Student: How does the starting design, a 117-residue nanobody, sit on its target, a bacterial blue (type 1) copper domain-containing protein?

The target is: MIRREWQAVAIAGAVLLAACGGGAGSGAAGGGDAGAGAGTSTTIVGLDTMKFNPETITVKAGAPVKITFKNAGMLPHDLVTEGGTRNAKLVNIGAGKEQAGTFMAPKPGTYAIVCTQPGHTEAGMVAKITVE

The starting nanobody is: QLQLVESGGGLVQAGGSMRLSCAASGSISNDILGWHRQAPGKQRELVAAIIRGLTYYDDSVKGRFTISRDNTKNTVYLQMNSLKVEDTAVYYCAREILLENGQERYWGQGTQVTVSS

Predicted starting complex, target first:
């Protein structure tokens, strides 16, 4: 049992976007995304529980990942990726606001997403991108 | 059941100070508490928030406003110093309760703060 039952959510669309973003989900997750089929477009929500939702996304190597960050909390939150050849750096996103950025991995592997607001990473506000 | 009652607003001269209070029904010790404001014709914006030991302030109020809480009185405060005309707004107390599957936010009715030059 986990607070994460994030709608098991993470479920379908969130994890790989395969159900939504991959092939079939281009319309839903990658709607306006020029990255098309192999490219991934995903939405990550910031919460005042010091969590990103989903906490893990899985994408295929070789294509950019468009990340839309929505702040559902009252506190400002950041979404900053690490280790990419291109990194999203969405900082000081206020309550109810959203912004988009792009991440590009140099190779398959696991890459970090962190909130760089003071104290938030330490409180557990991290997520990861698994590139396969 | 979850009620929020703001008090302390009113008219104040620019440069003056004012303290807003927000009394909550029930314990607030595990909640995220905040103050938002809405000036005429503008969207409601977060002014300050507090969660456990972390505080946030909008850049426009940093150094002038202080949010605090008293868990024994289930009350959150906003001390506003060096008030400016642009601080004129309706100020809303907000309480955010964290749930297993998300969060719920509750609002007070608002209290008017008017800063006259």
């Amino acid at each position: 049992m986990i607070r994460r039952e994030w709608q098991a959510v993470a479920i379908a669309g969130a994890v790989l976007l395969a159900a939504c973003g991959g092939g079939a989900g281009s319309g839903a997750a990658g709607g306006g995304d020029a990255g098309a089929g192999a490219g991934t477009s995903t939405t990550i929500v910031g919460l005042d529980t010091m969590k990103f939702n989903p906490e893990t996304i899985t994408v295929k190597a070789g294509a950019p990942v468009k990340i839309t960050f929505k702040n559902a909390g009252m506190l400002p939150h950041d979404l900053v990726t690490e280790g990419g050849t291109r990194n999203a750096k969405l900082v000081n996103i206020g309550a109810g606001k959203e912004q988009a950025g792009t991440f590009m991995a140099p190779k398959p592997g696991t890459y970090a997403i962190v909130c760089t607001q003071p104290g938030h990473t330490e409180a557990g506000m991290v997520a990861k991108i698994t590139v396969e | 059941q979850l009620q929020l009652v703001e008090s302390g607003g009113g008219l104040v001269q620019a440069g003056g100070s004012m303290r807003l209070s927000c009394a909550a029904s029930g314990s607030i010790s595990n909640d995220i508490l905040g103050w938002h404001r809405q000036a005429p014709g503008k969207q409601r914006e977060l002014v300050a928030a507090i969660i456990r030991g972390l505080t946030y302030y909008d850049d426009s109020v940093k150094g002038r406003f202080t949010i605090s809480r008293d868990n024994t009185k289930n009350t959150v405060y906003l001390q506003m110093n060096s008030l400016k005309v642009e601080d004129t707004a309706v100020y809303y107390c907000a309480r955010e309760i964290l749930l297993e599957n998300g969060q719920e936010r509750y609002w007070g009715q608002g209290t008017q703060v008017t800063v006259s030059s």

Tutor: It has no reliably placed pose. The structures and binding effects we discuss, however plausible, are computed rather than measured. Residues are numbered sequentially along each chain, not by an antibody scheme.

Student: Is I32V+L99Y an upgrade over the starting design?

Tutor: Yes, a predicted upgrade, and it becomes our working design. A definite pose emerges, with V32 in the binder's CDR1 loop resting against target D48 and M74, while Y99 in CDR3 only grazes target T49. The shorter valine may fit better there, but neither substitution can take sole credit.

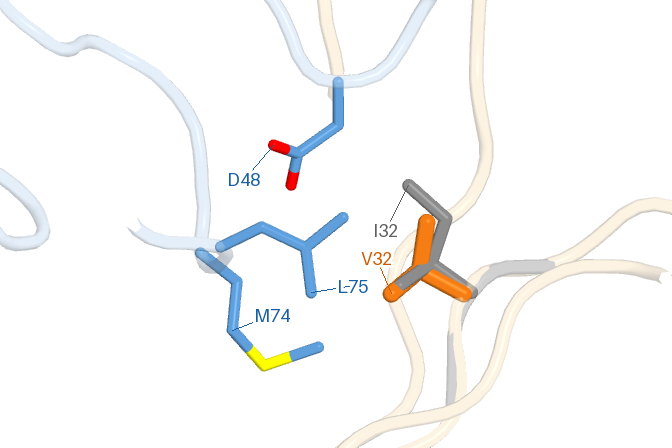
I32V, with the old side chain gray, the new one orange, and target D48, M74 and L75 blue. These views use one predicted model apiece and draw its polar contacts as dashes; a bond that most other predictions lack is treated as absent in the text.

Student: Would E96I+R105W make it bind any differently?

Tutor: Yes, more strongly in the prediction, so both are kept. In CDR3, E96 hydrogen-bonds to the backbone of target M74 but sits near another negative charge, target D48. Isoleucine gives up both the bond and the repulsion, and packs against target G73 and M74. Binder R105 hydrogen-bonds to the target backbone at E5 and G73; tryptophan bonds at A72 instead and covers G73 and M74.

The pose shifts, bringing binder V32 and I51 onto target L75 and binder A49 onto target M74, while binder L54 leaves target G119. Nonpolar side chains probably suit this greasy patch better than charged ones.

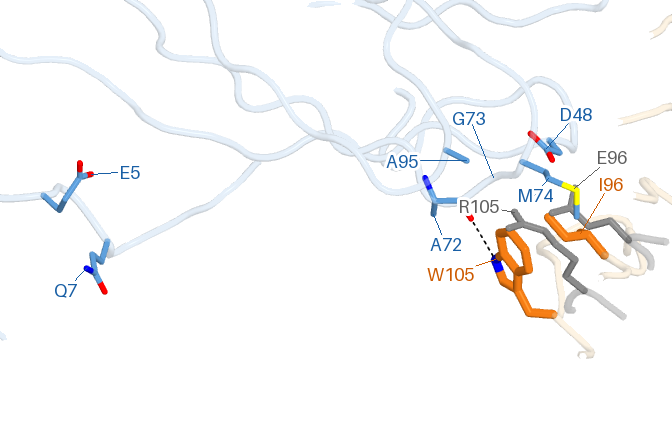
E96I+R105W beside target D48, A72, G73 and M74.

Student: In which direction does I51P+Y99D shift affinity?

Tutor: Predicted affinity drops steeply, and no dependable pose remains. I51 in CDR2 leans on target L75, and proline could distort the backbone supporting that contact. Binder Y99 only brushes target T49, though aspartate might be unwelcome near target D48.

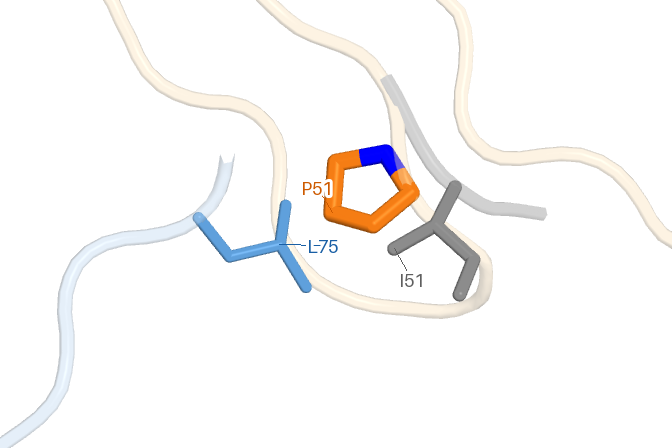
I51P overlaid on the earlier pose, beside target L75.

Student: Is Y56N+E100G+W105F neutral for binding?

Tutor: No, it is predicted to be very detrimental, leaving the placement uncertain. Y56 in CDR2 loses the ring that lies against target L75 and P76. In CDR3, E100 has only a glancing contact with target K51, but glycine may loosen the loop, and phenylalanine cannot donate tryptophan's hydrogen bond to target A72. These effects cannot be separated here.

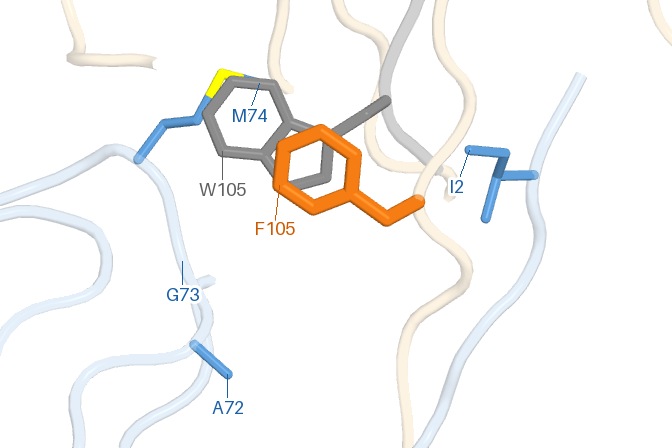
W105F with target I2, A72, G73 and M74.

Student: Would you call A94M+R95L affinity-enhancing, affinity-reducing or affinity-neutral?

Tutor: Strongly affinity-reducing, as modelled, with no settled pose. Both original residues sit at the base of CDR3 and just reach target M74. Methionine may crowd that spot, and losing arginine may alter the loop's support, but such light contacts do not establish a cause.

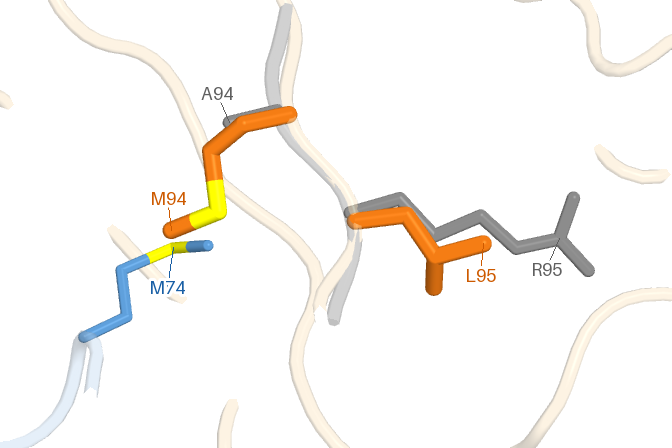
A94M+R95L overlaid on the earlier pose, near target M74.

Student: Does binding rise after G34S+A49G+Y56R?

Tutor: No, predicted binding falls sharply and the pose becomes unreliable. Serine adds a polar group where binder G34 skims target M74, while glycine removes the methyl that binder A49 presses against it. Arginine puts a charge where binder Y56 meets target L75 and P76. Each could weaken the nonpolar fit.

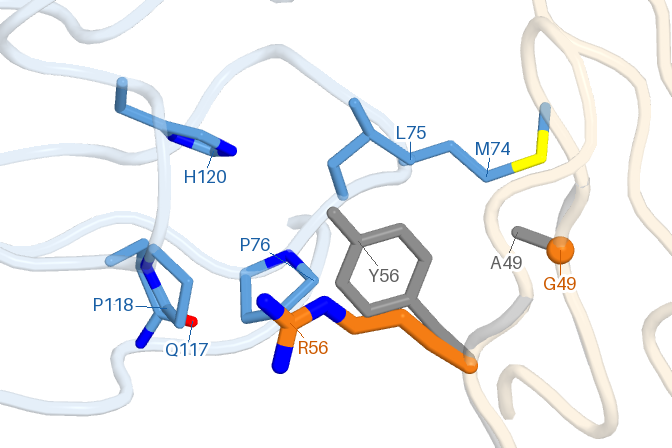
A49G+Y56R overlaid on the earlier pose, near target M74, L75, P76 and H120.

Student: Is I96K+L98Y an upgrade over the working design?

Tutor: No, it is a large predicted downgrade, without a clear docking position. Lysine brings a charge to where binder I96 covers target G73 and M74, and burying charge is usually costly. Tyrosine may also be too bulky where L98 in CDR3 fits against target D48 and T49.

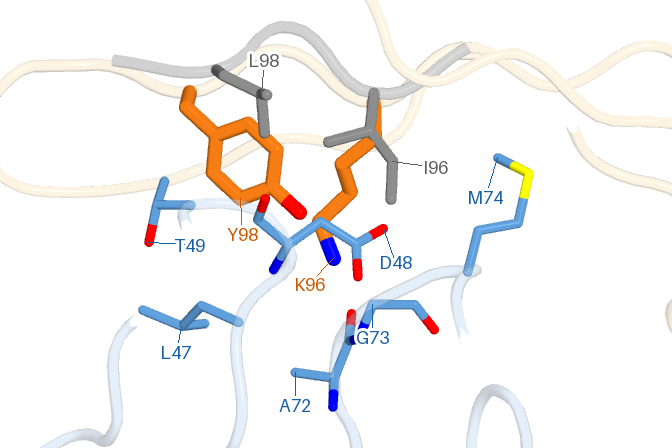
I96K+L98Y overlaid on the earlier pose, near target D48, T49, G73 and M74.

Student: Would G34T+Y56V+Y99R change how it binds?

Tutor: Yes, it is expected to bind far more weakly, with no convincing pose. Threonine adds a branched side chain beside target M74, and valine may not span target L75 and P76 as binder Y56 does. Binder Y99 hardly meets target T49, so the contacts say little about arginine there.

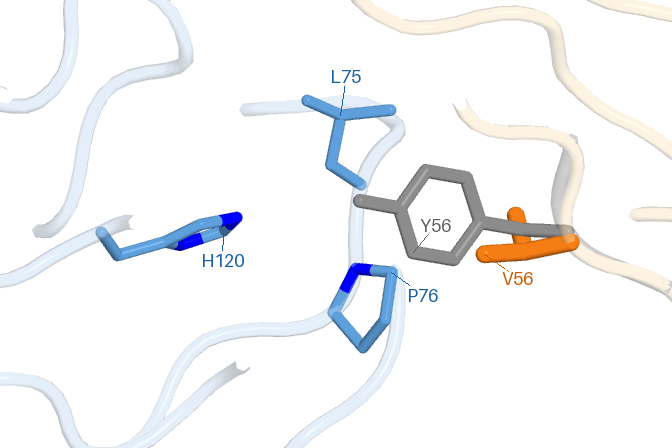
Y56V overlaid on the earlier pose, near target L75, P76 and H120.

Student: Which way does G34F+Q103Y move affinity?

Tutor: Far downward in the prediction, and the pose is no longer defined. Q103 in CDR3 packs against target L47 and hydrogen-bonds to the backbone of target D48 and A72. Tyrosine is unlikely to reproduce the geometry of that amide. Phenylalanine may also lack room where binder G34 approaches target M74.

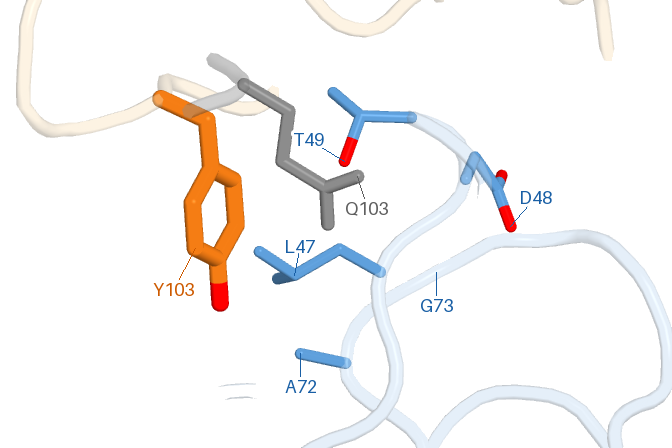
Q103Y overlaid on the earlier pose, near target L47, D48 and A72.

Student: Is A94F+I96D a neutral change?

Tutor: No, it is computed to be highly detrimental, with no trustworthy placement. Aspartate replaces binder I96's nonpolar contact with target G73 and M74, and probably restores the repulsion with target D48. Phenylalanine demands much more space than binder A94 occupies beside target M74.

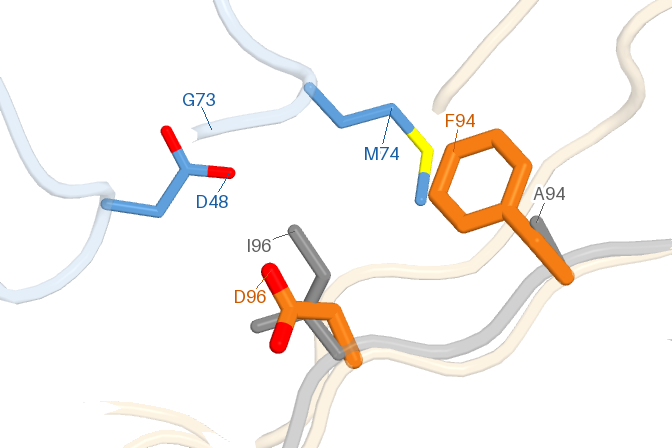
A94F+I96D overlaid on the earlier pose, near target D48, G73 and M74.

Student: How would you categorise L98I+G102K?

Tutor: As strongly affinity-reducing in the prediction, although a shifted pose survives. Binder L98 contacts target D48 and T49, whereas isoleucine keeps only T49. Binder G102 brushes that same threonine, but lysine finds no steady partner. Target L75 loses binder V32 and I51 and gains binder A49, while binder L54 reaches target M50. The new packing apparently fails to repay the losses.

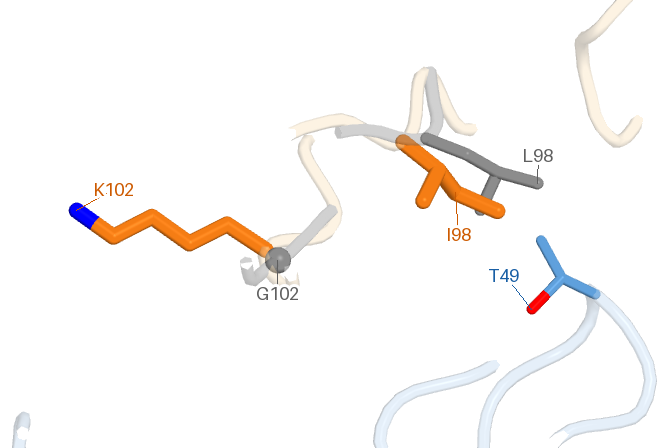
L98I+G102K near target T49, with the old binder overlaid on the new pose.

Student: Does binding rise with L54E+N101D?

Tutor: Yes, predicted binding rises, and both substitutions join the working design. The pose shifts, yet neither position 54 in CDR2 nor 101 in CDR3 has a steady target contact before or after. The added negative charge might act at a distance, but the contacts do not explain the gain.

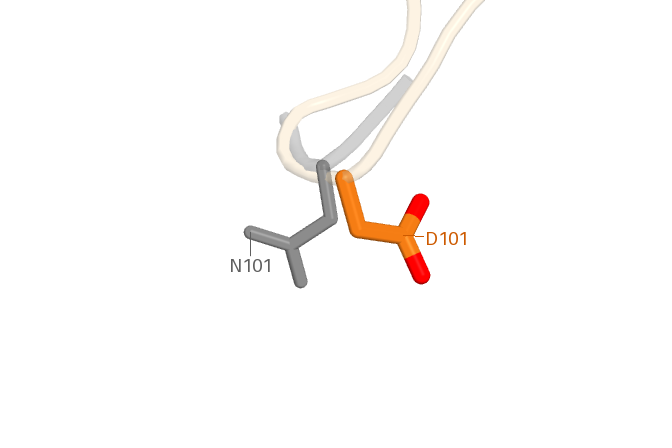
N101D, with the old binder overlaid on the new pose and no target residue close enough to draw.

Student: Does A49R+Y106T count as an upgrade?

Tutor: No, it is a severe predicted downgrade, and the binder has no assured position. Small binder A49 fits against target M74, where a long, charged arginine probably cannot. Y106 in CDR3 only skims target R4, so its part is harder to judge.

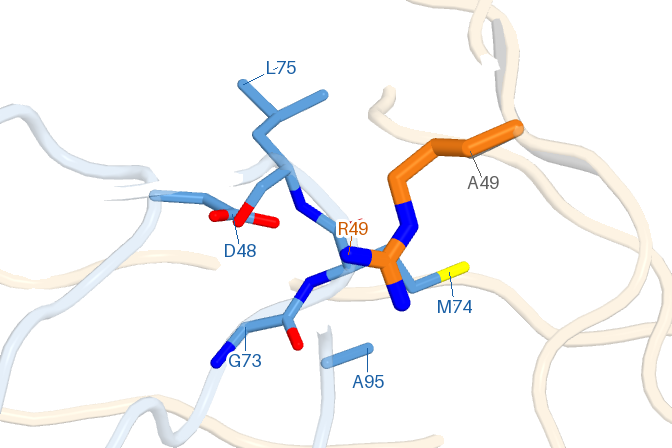
A49R overlaid on the earlier pose, near target M74, L75 and A95.

Student: Would V32Y+E104L+Y106T leave it binding any differently?

Tutor: Yes, much more weakly as modelled, with the pose unresolved. Binder V32 nestles among target D48, M74 and L75, a space that tyrosine may overfill. Binder E104 and Y106 make only marginal contact with target R4, though replacing them could affect the shape of CDR3.

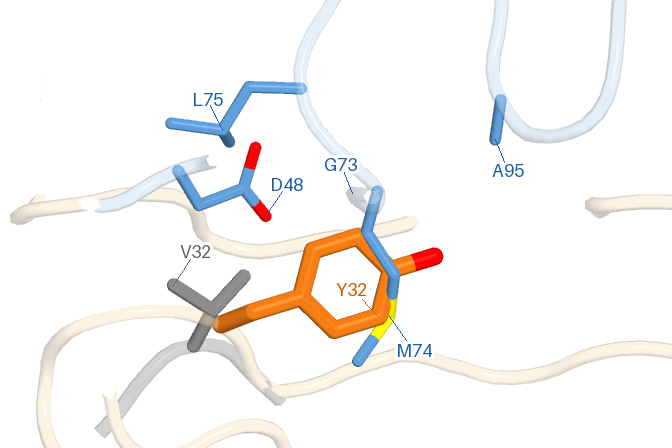
V32Y overlaid on the earlier pose, near target D48, M74 and L75.

Student: Where does I51L+Y56N+G102S send affinity?

Tutor: Upward, by prediction, and all three are carried forward. Binder L51 keeps isoleucine's contact with target L75, and binder S102, like glycine, grazes target T49. Binder N56 gives up tyrosine's packing on target L75, retains target P76 and gains a hydrogen bond to the backbone of target M74. As the pose shifts, binder E54 settles against target L75 and H120, hydrogen-bonding to the histidine.

These new bonds may explain the gain. Y56N also appears in the poorly faring design with E100G+W105F, so its value seems to depend on the residues that accompany it.

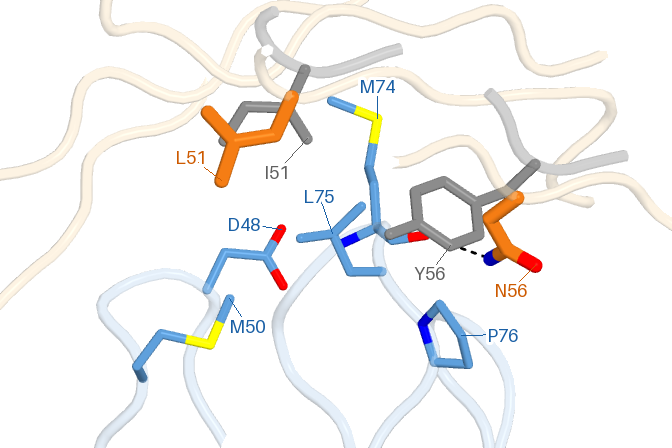
I51L+Y56N beside target M74, L75 and P76.

Student: Is V32S+G34M+L98V neutral as far as binding goes?

Tutor: No, it is predicted to do great harm, leaving no firm pose. Serine offers less nonpolar surface than binder V32 presents to target D48 and M74, and valine shortens binder L98's reach toward target D48 and T49. Methionine in place of binder G34 may crowd target M74.

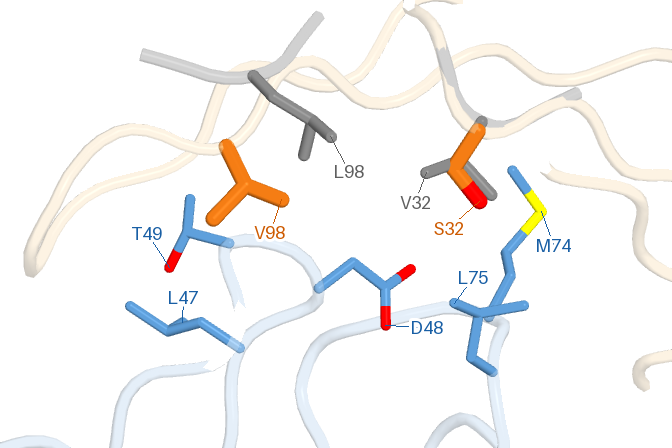
V32S+L98V overlaid on the earlier pose, near target D48, T49 and M74.

Student: Does Q103K+W105Y enhance affinity, reduce it or leave it alone?

Tutor: It greatly reduces predicted affinity, and the placement becomes doubtful. Binder Q103 and W105 both hydrogen-bond to the backbone of target A72, and the glutamine also bonds to that of target D48. Lysine can donate hydrogen bonds but cannot accept them as an amide does. Tyrosine relocates the donor and offers target G73 and M74 a smaller ring. Either could disrupt this network.

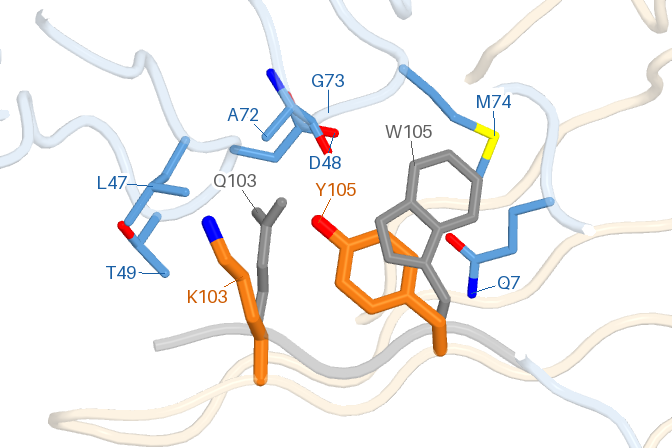
Q103K+W105Y overlaid on the earlier pose, near target D48, A72, G73 and M74.

Student: Which design is best overall?

Tutor: The one carrying I32V+I51L+L54E+Y56N+E96I+L99Y+N101D+G102S+R105W. It is predicted to bind far better than the start, with a confidently modelled interface.

Its sequence is: QLQLVESGGGLVQAGGSMRLSCAASGSISNDVLGWHRQAPGKQRELVAAILRGETNYDDSVKGRFTISRDNTKNTVYLQMNSLKVEDTAVYYCARIILYEDSQEWYWGQGTQVTVSS

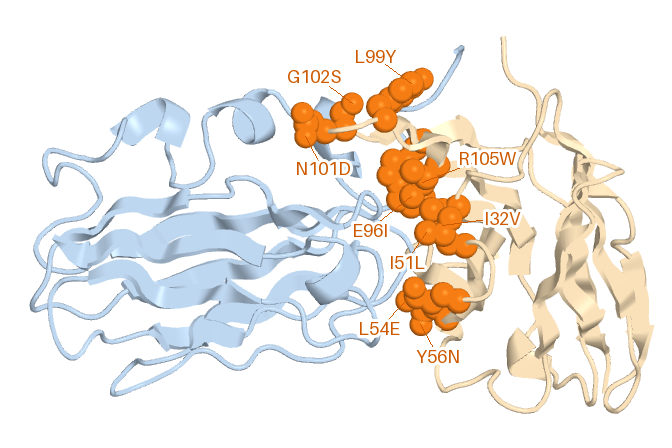
The final complex, with the target pale blue, the binder pale orange and side chains that differ from the start as orange spheres.

Student: What does this target want from a binder?

Tutor: The predictions favor a largely nonpolar pocket around target M74. The binder builds it from V32, I96 and W105, small A49 and A94, and framework H36 and L46. Beside it, binder L51 covers target L75, and binder L98 lies against target D48 and T49.

Around that core, they favor well-placed hydrogen bonds to the target backbone: binder N56 to target M74, binder Q103 to target D48 and A72, and binder W105 to target A72. Acidic residues suit the rim, where binder E54 bonds to target H120 and binder D101 forms a salt bridge with target K51 in the final model.

They argue against charge at binder position 96, bulky side chains at 32, 34, 49 and 94, and replacing L98, Q103 or W105. Since every design changes several residues together, these preferences are inferences from the combinations.